The target, an AMP-binding protein from Streptomyces durhamensis, was represented by this sequence: MFGGERVTFGELEERANRLARHLRGLGVDAGAVVGVCLDRGPGVLVAMLAAWKTGAAYVPVDPGLPGERRAYMLTDAGVTVLITESGVDAAEFGGRRVLLDADAEAIAGESAE

The starting design was a 63-residue minibinder: MRRRRFRIALPILRYNASRYADDEFSDEEFERLVEDAMRRDDDGRPLSPSAIRKQARLFLKYR

The site centred on a hydrophobic patch formed by the target's Phe9, Leu12, Leu45, Met48, Leu49 and Trp52, continued across strand residues 57 to 60, and was bordered by charged groups such as Arg24, Arg40 and Asp76. Three binder helices and their connecting loops lay against it. All structures and effects described here were computed, and real binding may differ. Each round tested binder mutations against the reference, the best design so far.

In the first round, Leu13Val + Arg40Lys ranked far lower than the starting design. Binder Leu13, in the first helix, had rested against the target's Leu45, Met48, Trp52 and Tyr58, whereas binder Arg40 had no lasting partner. Valine is shorter and less suited to a helix, so it may have weakened the central packing, but the variant could not be placed reliably on the target.

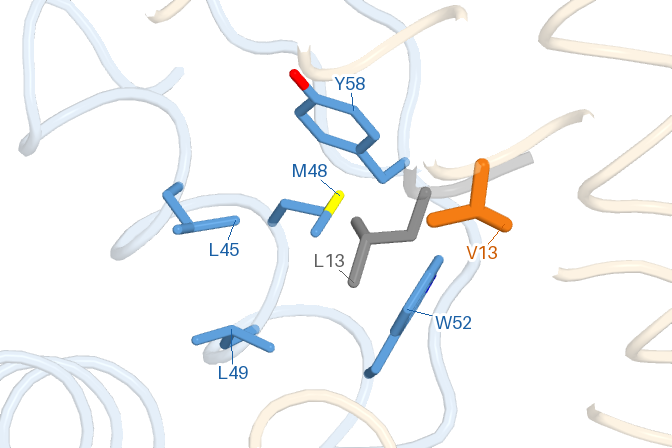
Leu13Val beside the target's Leu45, Met48, Trp52 and Tyr58, with the old side chain gray, the new one orange and target residues blue. The close-ups each come from a single predicted structure, whose polar contacts are dashed; only those that persist from model to model count as bonds in the text.

Arg19Lys + Ala37Ser + Tyr62His was predicted to bind much worse. Binder Ala37 had touched the target's Trp52, and binder Tyr62 had lain against Met73, Asp76 and Ala77, hydrogen bonding to the aspartate. Serine adds polarity and histidine lacks tyrosine's reach, so either could have hurt. Binder Arg19 had only grazed the target. No dependable binding arrangement emerged.

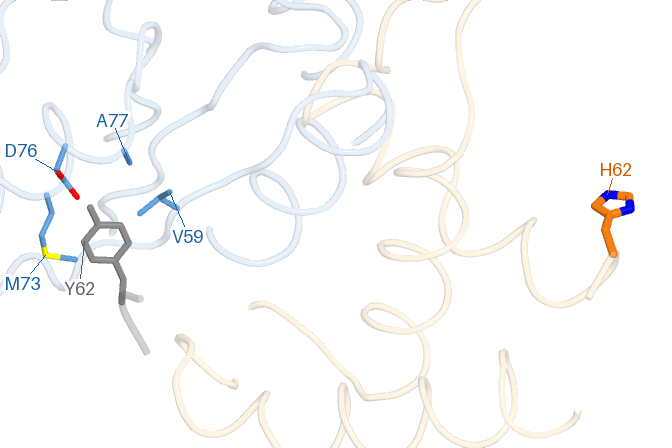
Tyr62His, overlaid on the earlier pose, near the target's Met73, Asp76 and Ala77.

Predicted affinity was also far lower for Ala17Arg + Ala21Tyr + Gln55Met, whose position on the target was uncertain. Both alanines of the first helix, near the target's Leu45 and Val44 respectively, gave way to bulky side chains. In the third helix, Gln55 had hydrogen bonded to the target's Trp52 and the backbone of Tyr58, a role methionine cannot fill.

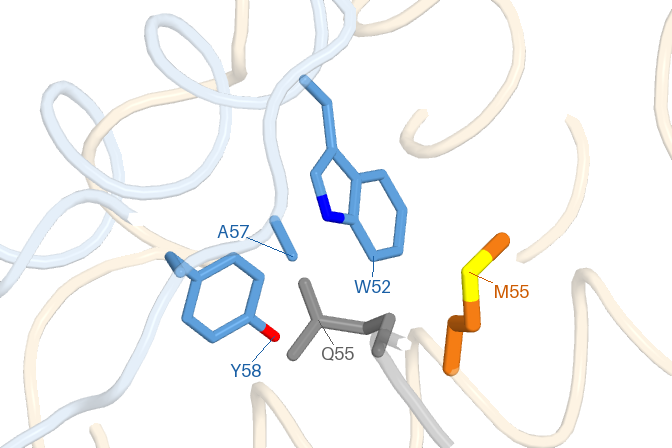
Gln55Met, superimposed on the earlier pose, with the target's Trp52, Ala57 and Tyr58.

Asp22Lys + Asp23Ser + Asp36Phe was expected to reduce affinity sharply. Binder Asp22 had formed a salt bridge with the target's Arg40, which lysine would tend to repel, and binder Asp23 had touched the target's Phe2. Replacing Asp36 removed a negative charge near the target's Glu13, yet no convincing complex formed to show any benefit.

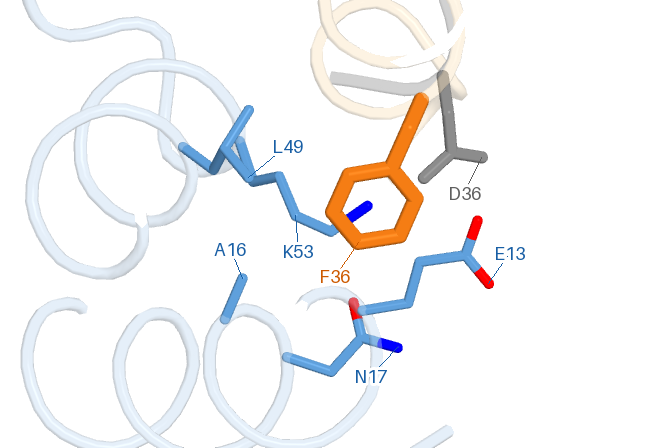
Asp36Phe near the target's Glu13, Leu49 and Lys53.

The next round, Tyr20Phe + Asp22Gly + Phe25Leu, ranked far below the reference. It removed the hydroxyl from a ring lying on the target's Pro60 and Asp62, gave up the salt bridge to Arg40, and shrank a loop residue that had touched the target's Phe2, Phe9, Leu12 and Leu45. With no trustworthy pose, the cause remained open.

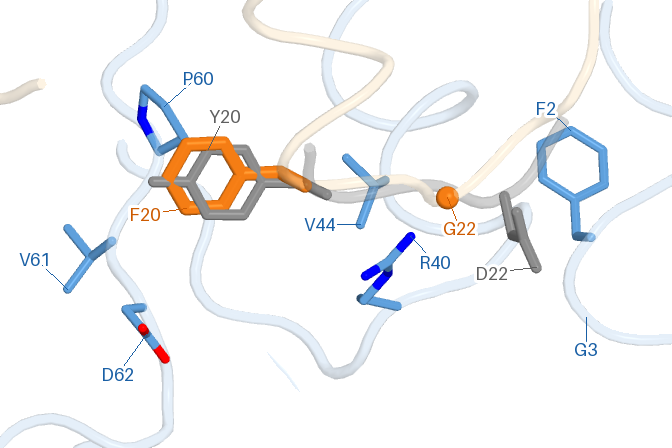
Tyr20Phe and Asp22Gly with the target's Arg40, Pro60 and Asp62.

Ala17Val + Lys54Phe was predicted to impair binding severely and left the binder without a settled position. Binder Lys54 had laid its chain along the target's Val33 and Ala57 and hydrogen bonded to the backbone of Gly31. Phenylalanine cannot make that bond, while valine added branching where Ala17 had just brushed the target's Leu45 and Met48.

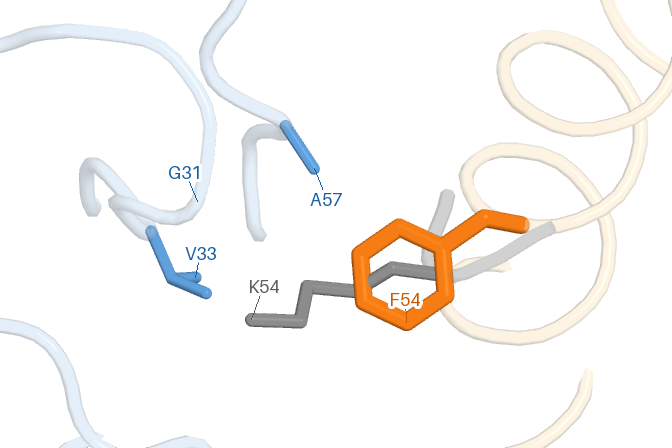
Lys54Phe beside the target's Gly31, Val33 and Ala57.

Asp23Phe + Glu24Tyr + Gln55Phe likewise ranked much lower. Two acidic loop residues, next to the target's Phe2 and Met1, became aromatic, and the hydrogen-bonding amide of binder Gln55 was again removed. That shared loss with the earlier Gln55Met variant hinted at a need for the amide, although neither round isolated it or produced a reliable pose.

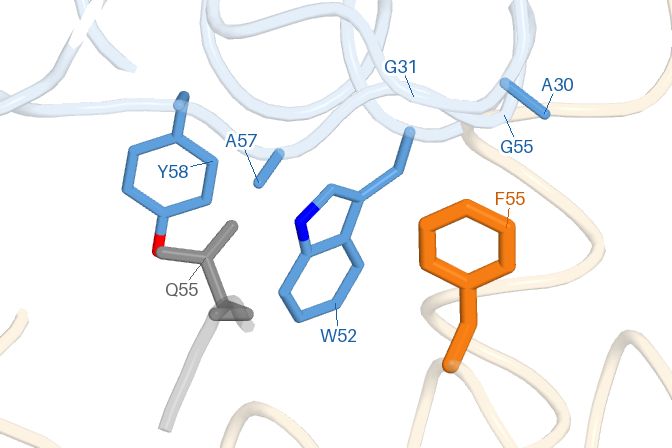
Gln55Phe, laid onto the earlier pose, near the target's Trp52, Ala57 and Tyr58.

With Ala9Tyr + Arg19Asp, predicted affinity fell steeply. Binder Ala9 had sat against the target's Trp52, where a tyrosine ring may not have fitted. Aspartate at position 19 might have attracted the target's nearby Arg40, but the prediction found no clear way to dock the variant. The starting design remained the reference.

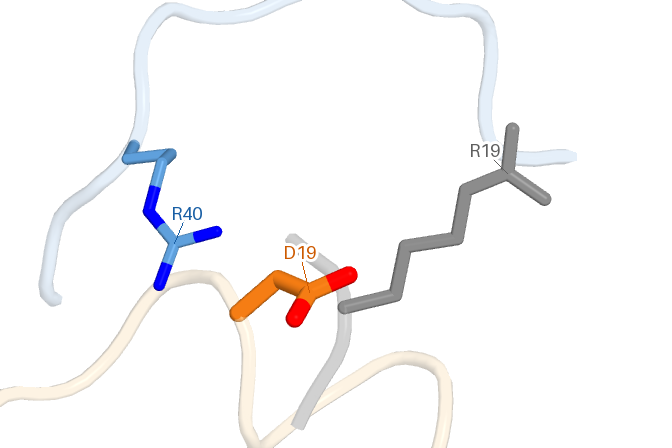
Arg19Asp, overlaid on the earlier pose, near the target's Arg40.

Asp23Ile + Pro46Ser was predicted to bind better and became the reference. Where binder Asp23 had touched the target's Phe2, isoleucine packed against Pro42 and Leu45, plausibly a better match for that nonpolar surface than a carboxylate. Binder Pro46 had made no stable contact, and its serine replacement only skimmed the target's Trp52, Lys53 and Gly55. Nearby, binder Arg45 came against the target's Arg24, while binder Leu13 left Met48 and Tyr58. The gain could not be assigned to one mutation.

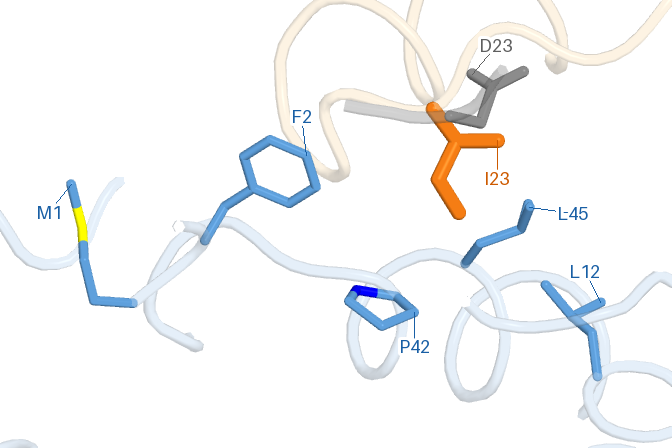
Asp23Ile among the target's Phe2, Pro42 and Leu45.

On this background, Arg19Lys + Asp22Leu + Lys54Arg ranked lower. Lysine at position 19 lost a backbone hydrogen bond to the target's Arg40, and Leu22 traded the salt bridge with that residue for packing and a main-chain bond to the target's Gly3. Binder Arg54 still touched the target's Gly31 and Ala57, but lacked lysine's hydrogen bond and its contact with Val33. Together, these losses may have outweighed the new contacts.

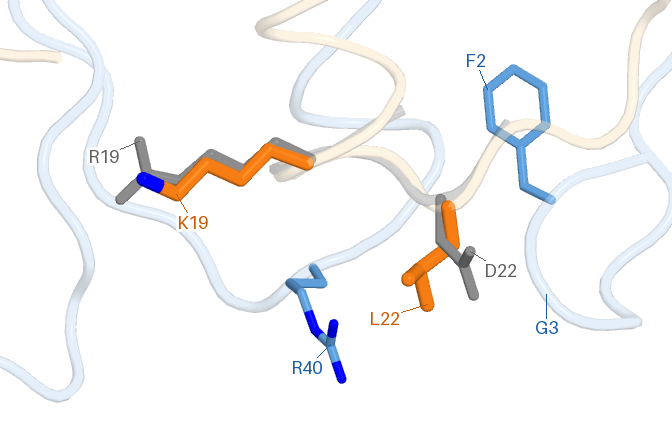
Asp22Leu and Arg19Lys with the target's Phe2, Gly3 and Arg40.

Tyr20Phe + Phe30Ala + Leu33Phe was expected to enhance affinity and was carried forward. In the second helix, Leu33 had touched the target's Phe9, Leu12, Glu13 and Leu49; phenylalanine kept both leucines and reached Met48 and Trp52. Its ring seems to have taken over part of the central patch, since binder Leu13 lost contact with Leu45, Leu49 and Trp52. Position 30 made no consistent target contact before or after, though alanine may have made room for the ring. Binder Phe20 added the target's Val61 to Pro60 and Asp62, and binder Asp36 gained a salt bridge to Lys53.

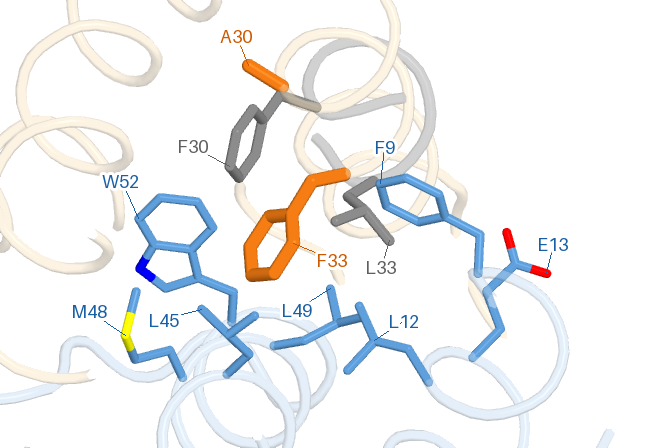
Leu33Phe and Phe30Ala by the target's Leu12, Met48, Leu49 and Trp52.

Predicted affinity was lower for Ala17Asn + Val34Leu + Leu47Met. Binder Asn17 and Leu34 made fuller contact with the target's Leu45 and Trp52, respectively, than their predecessors. However, Met47 lacked the main-chain hydrogen bond that Leu47 had made with Trp52, and binder Phe33 lost the target's Met48 and Trp52. Added bulk may have displaced better packing.

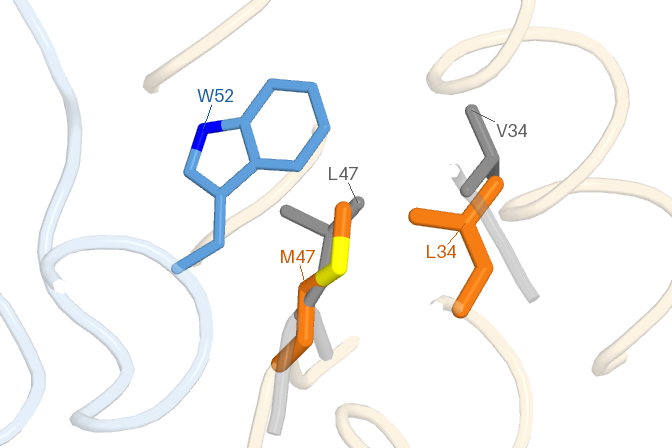
Leu47Met and Val34Leu beside the target's Trp52.

Asp22Gln + Ala37Phe + Arg45Glu was predicted to bind far worse. Binder Gln22 touched the target's Arg40 without a salt bridge. Binder Arg45 had paired with the target's Asp29 despite lying near Arg24; glutamate formed no bridge to Arg24 and merely grazed Gly55. Binder Phe37 touched Lys53 as well as Trp52, possibly crowding Phe33, which again lost Met48 and Trp52.

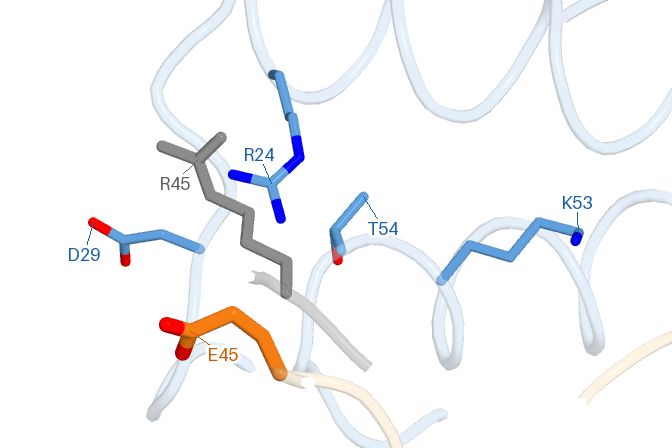
Arg45Glu near the target's Arg24, Asp29 and Thr54.

Arg19Val + Asp22Gly + Phe25Leu ranked about level with the reference, which was retained. Binder Val19 kept the backbone bond to the target's Arg40, Gly22 gave up the salt bridge, and position 25 moved from the target's Leu45 to Phe2. Binder Phe33 lost Met48 and Trp52 here too, but Leu13 regained Leu49 and Trp52, perhaps compensating. Two of these mutations had appeared in a far poorer variant of the starting design, suggesting that context mattered.

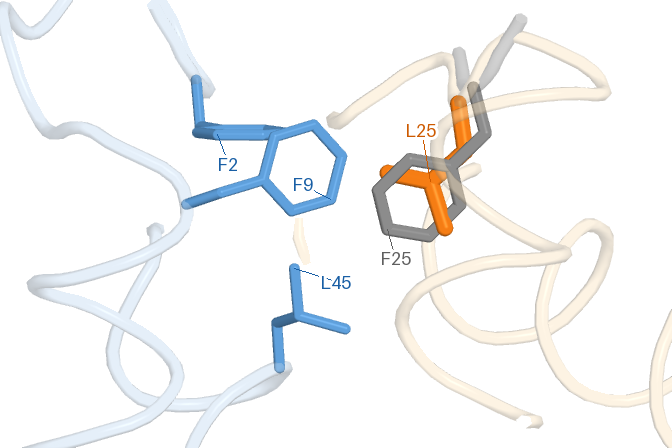
Phe25Leu with the target's Phe2, Phe9 and Leu45.

Ala21Ser + Glu29Arg + Arg45Gln was predicted to impair binding. Binder Ser21 kept the target's Val44 but lost Leu45, while position 29 touched Phe9 with either side chain. Binder Gln45 still met the target's Thr54 and hydrogen bonded to the backbone of Ala30, but could not replace the salt bridge to Asp29. Both replacements of Arg45 thus accompanied a decline, consistent with a useful charge pair.

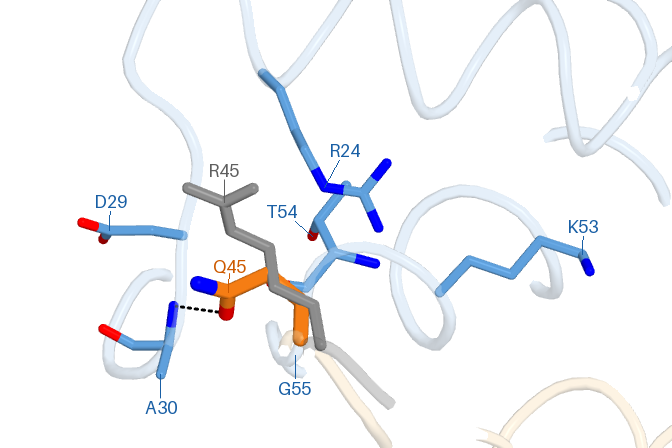
Arg45Gln with the target's Asp29, Ala30 and Thr54.

Asp22Gly + Ala51Thr left predicted affinity essentially unchanged and was not adopted. Binder Ala51 had scarcely reached the target, whereas threonine packed against its Gly55 and Ala56 and hydrogen bonded to the Gly55 backbone. The salt bridge to the target's Arg40 disappeared, and binder Ala21 gained a main-chain bond to Gly41, as in the preceding Asp22Gly variant. The salt bridge therefore appeared replaceable on this background.

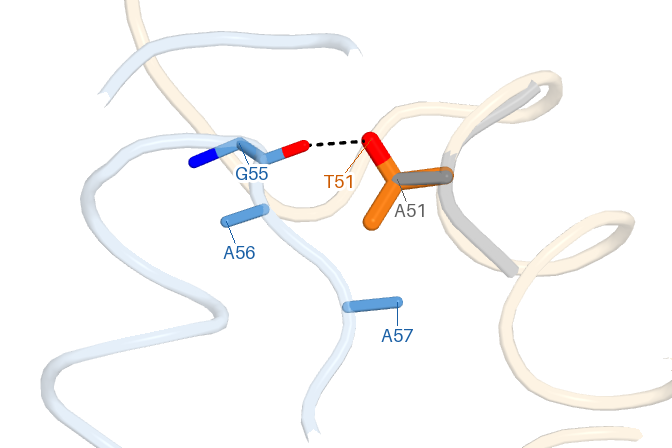
Ala51Thr beside the target's Gly55, Ala56 and Ala57.

The best design carried Tyr20Phe + Asp23Ile + Phe30Ala + Leu33Phe + Pro46Ser, ranked far higher than the start, and had a confidently predicted interface.

Its sequence was: MRRRRFRIALPILRYNASRFADIEFSDEEAERFVEDAMRRDDDGRSLSPSAIRKQARLFLKYR

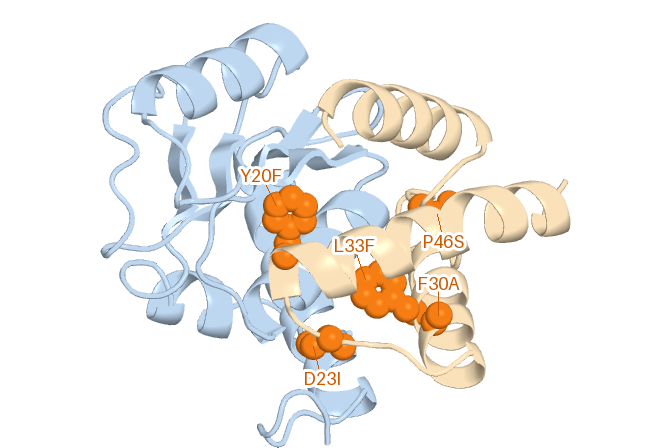
The final complex, with the target pale blue, the binder pale orange and side chains that differ from the start shown as orange spheres.

Overall, the predictions favored well-fitted nonpolar side chains on the target's hydrophobic surface: binder Phe33, accompanied by Ala30, against Leu12, Met48, Leu49 and Trp52; Ile23 by Phe2 and Leu45; and Phe20 over target residues 60 to 62. Around these, they favored keeping binder Asn16 and Gln55 for hydrogen bonds to Tyr58, Leu47 against Trp52, Lys54 at the Gly31 backbone, Arg45 opposite Asp29, and Lys61 and Tyr62 at Asp76. Position 22 tolerated glycine in place of aspartate once the interface had improved.

The predictions disfavored variants that replaced the close-lying binder alanines at 9, 17, 21 and 37 with larger or more polar residues, or removed the bonding groups at 45, 54, 55 and 62. Because every mutation came with others, these preferences remain inferences from combinations.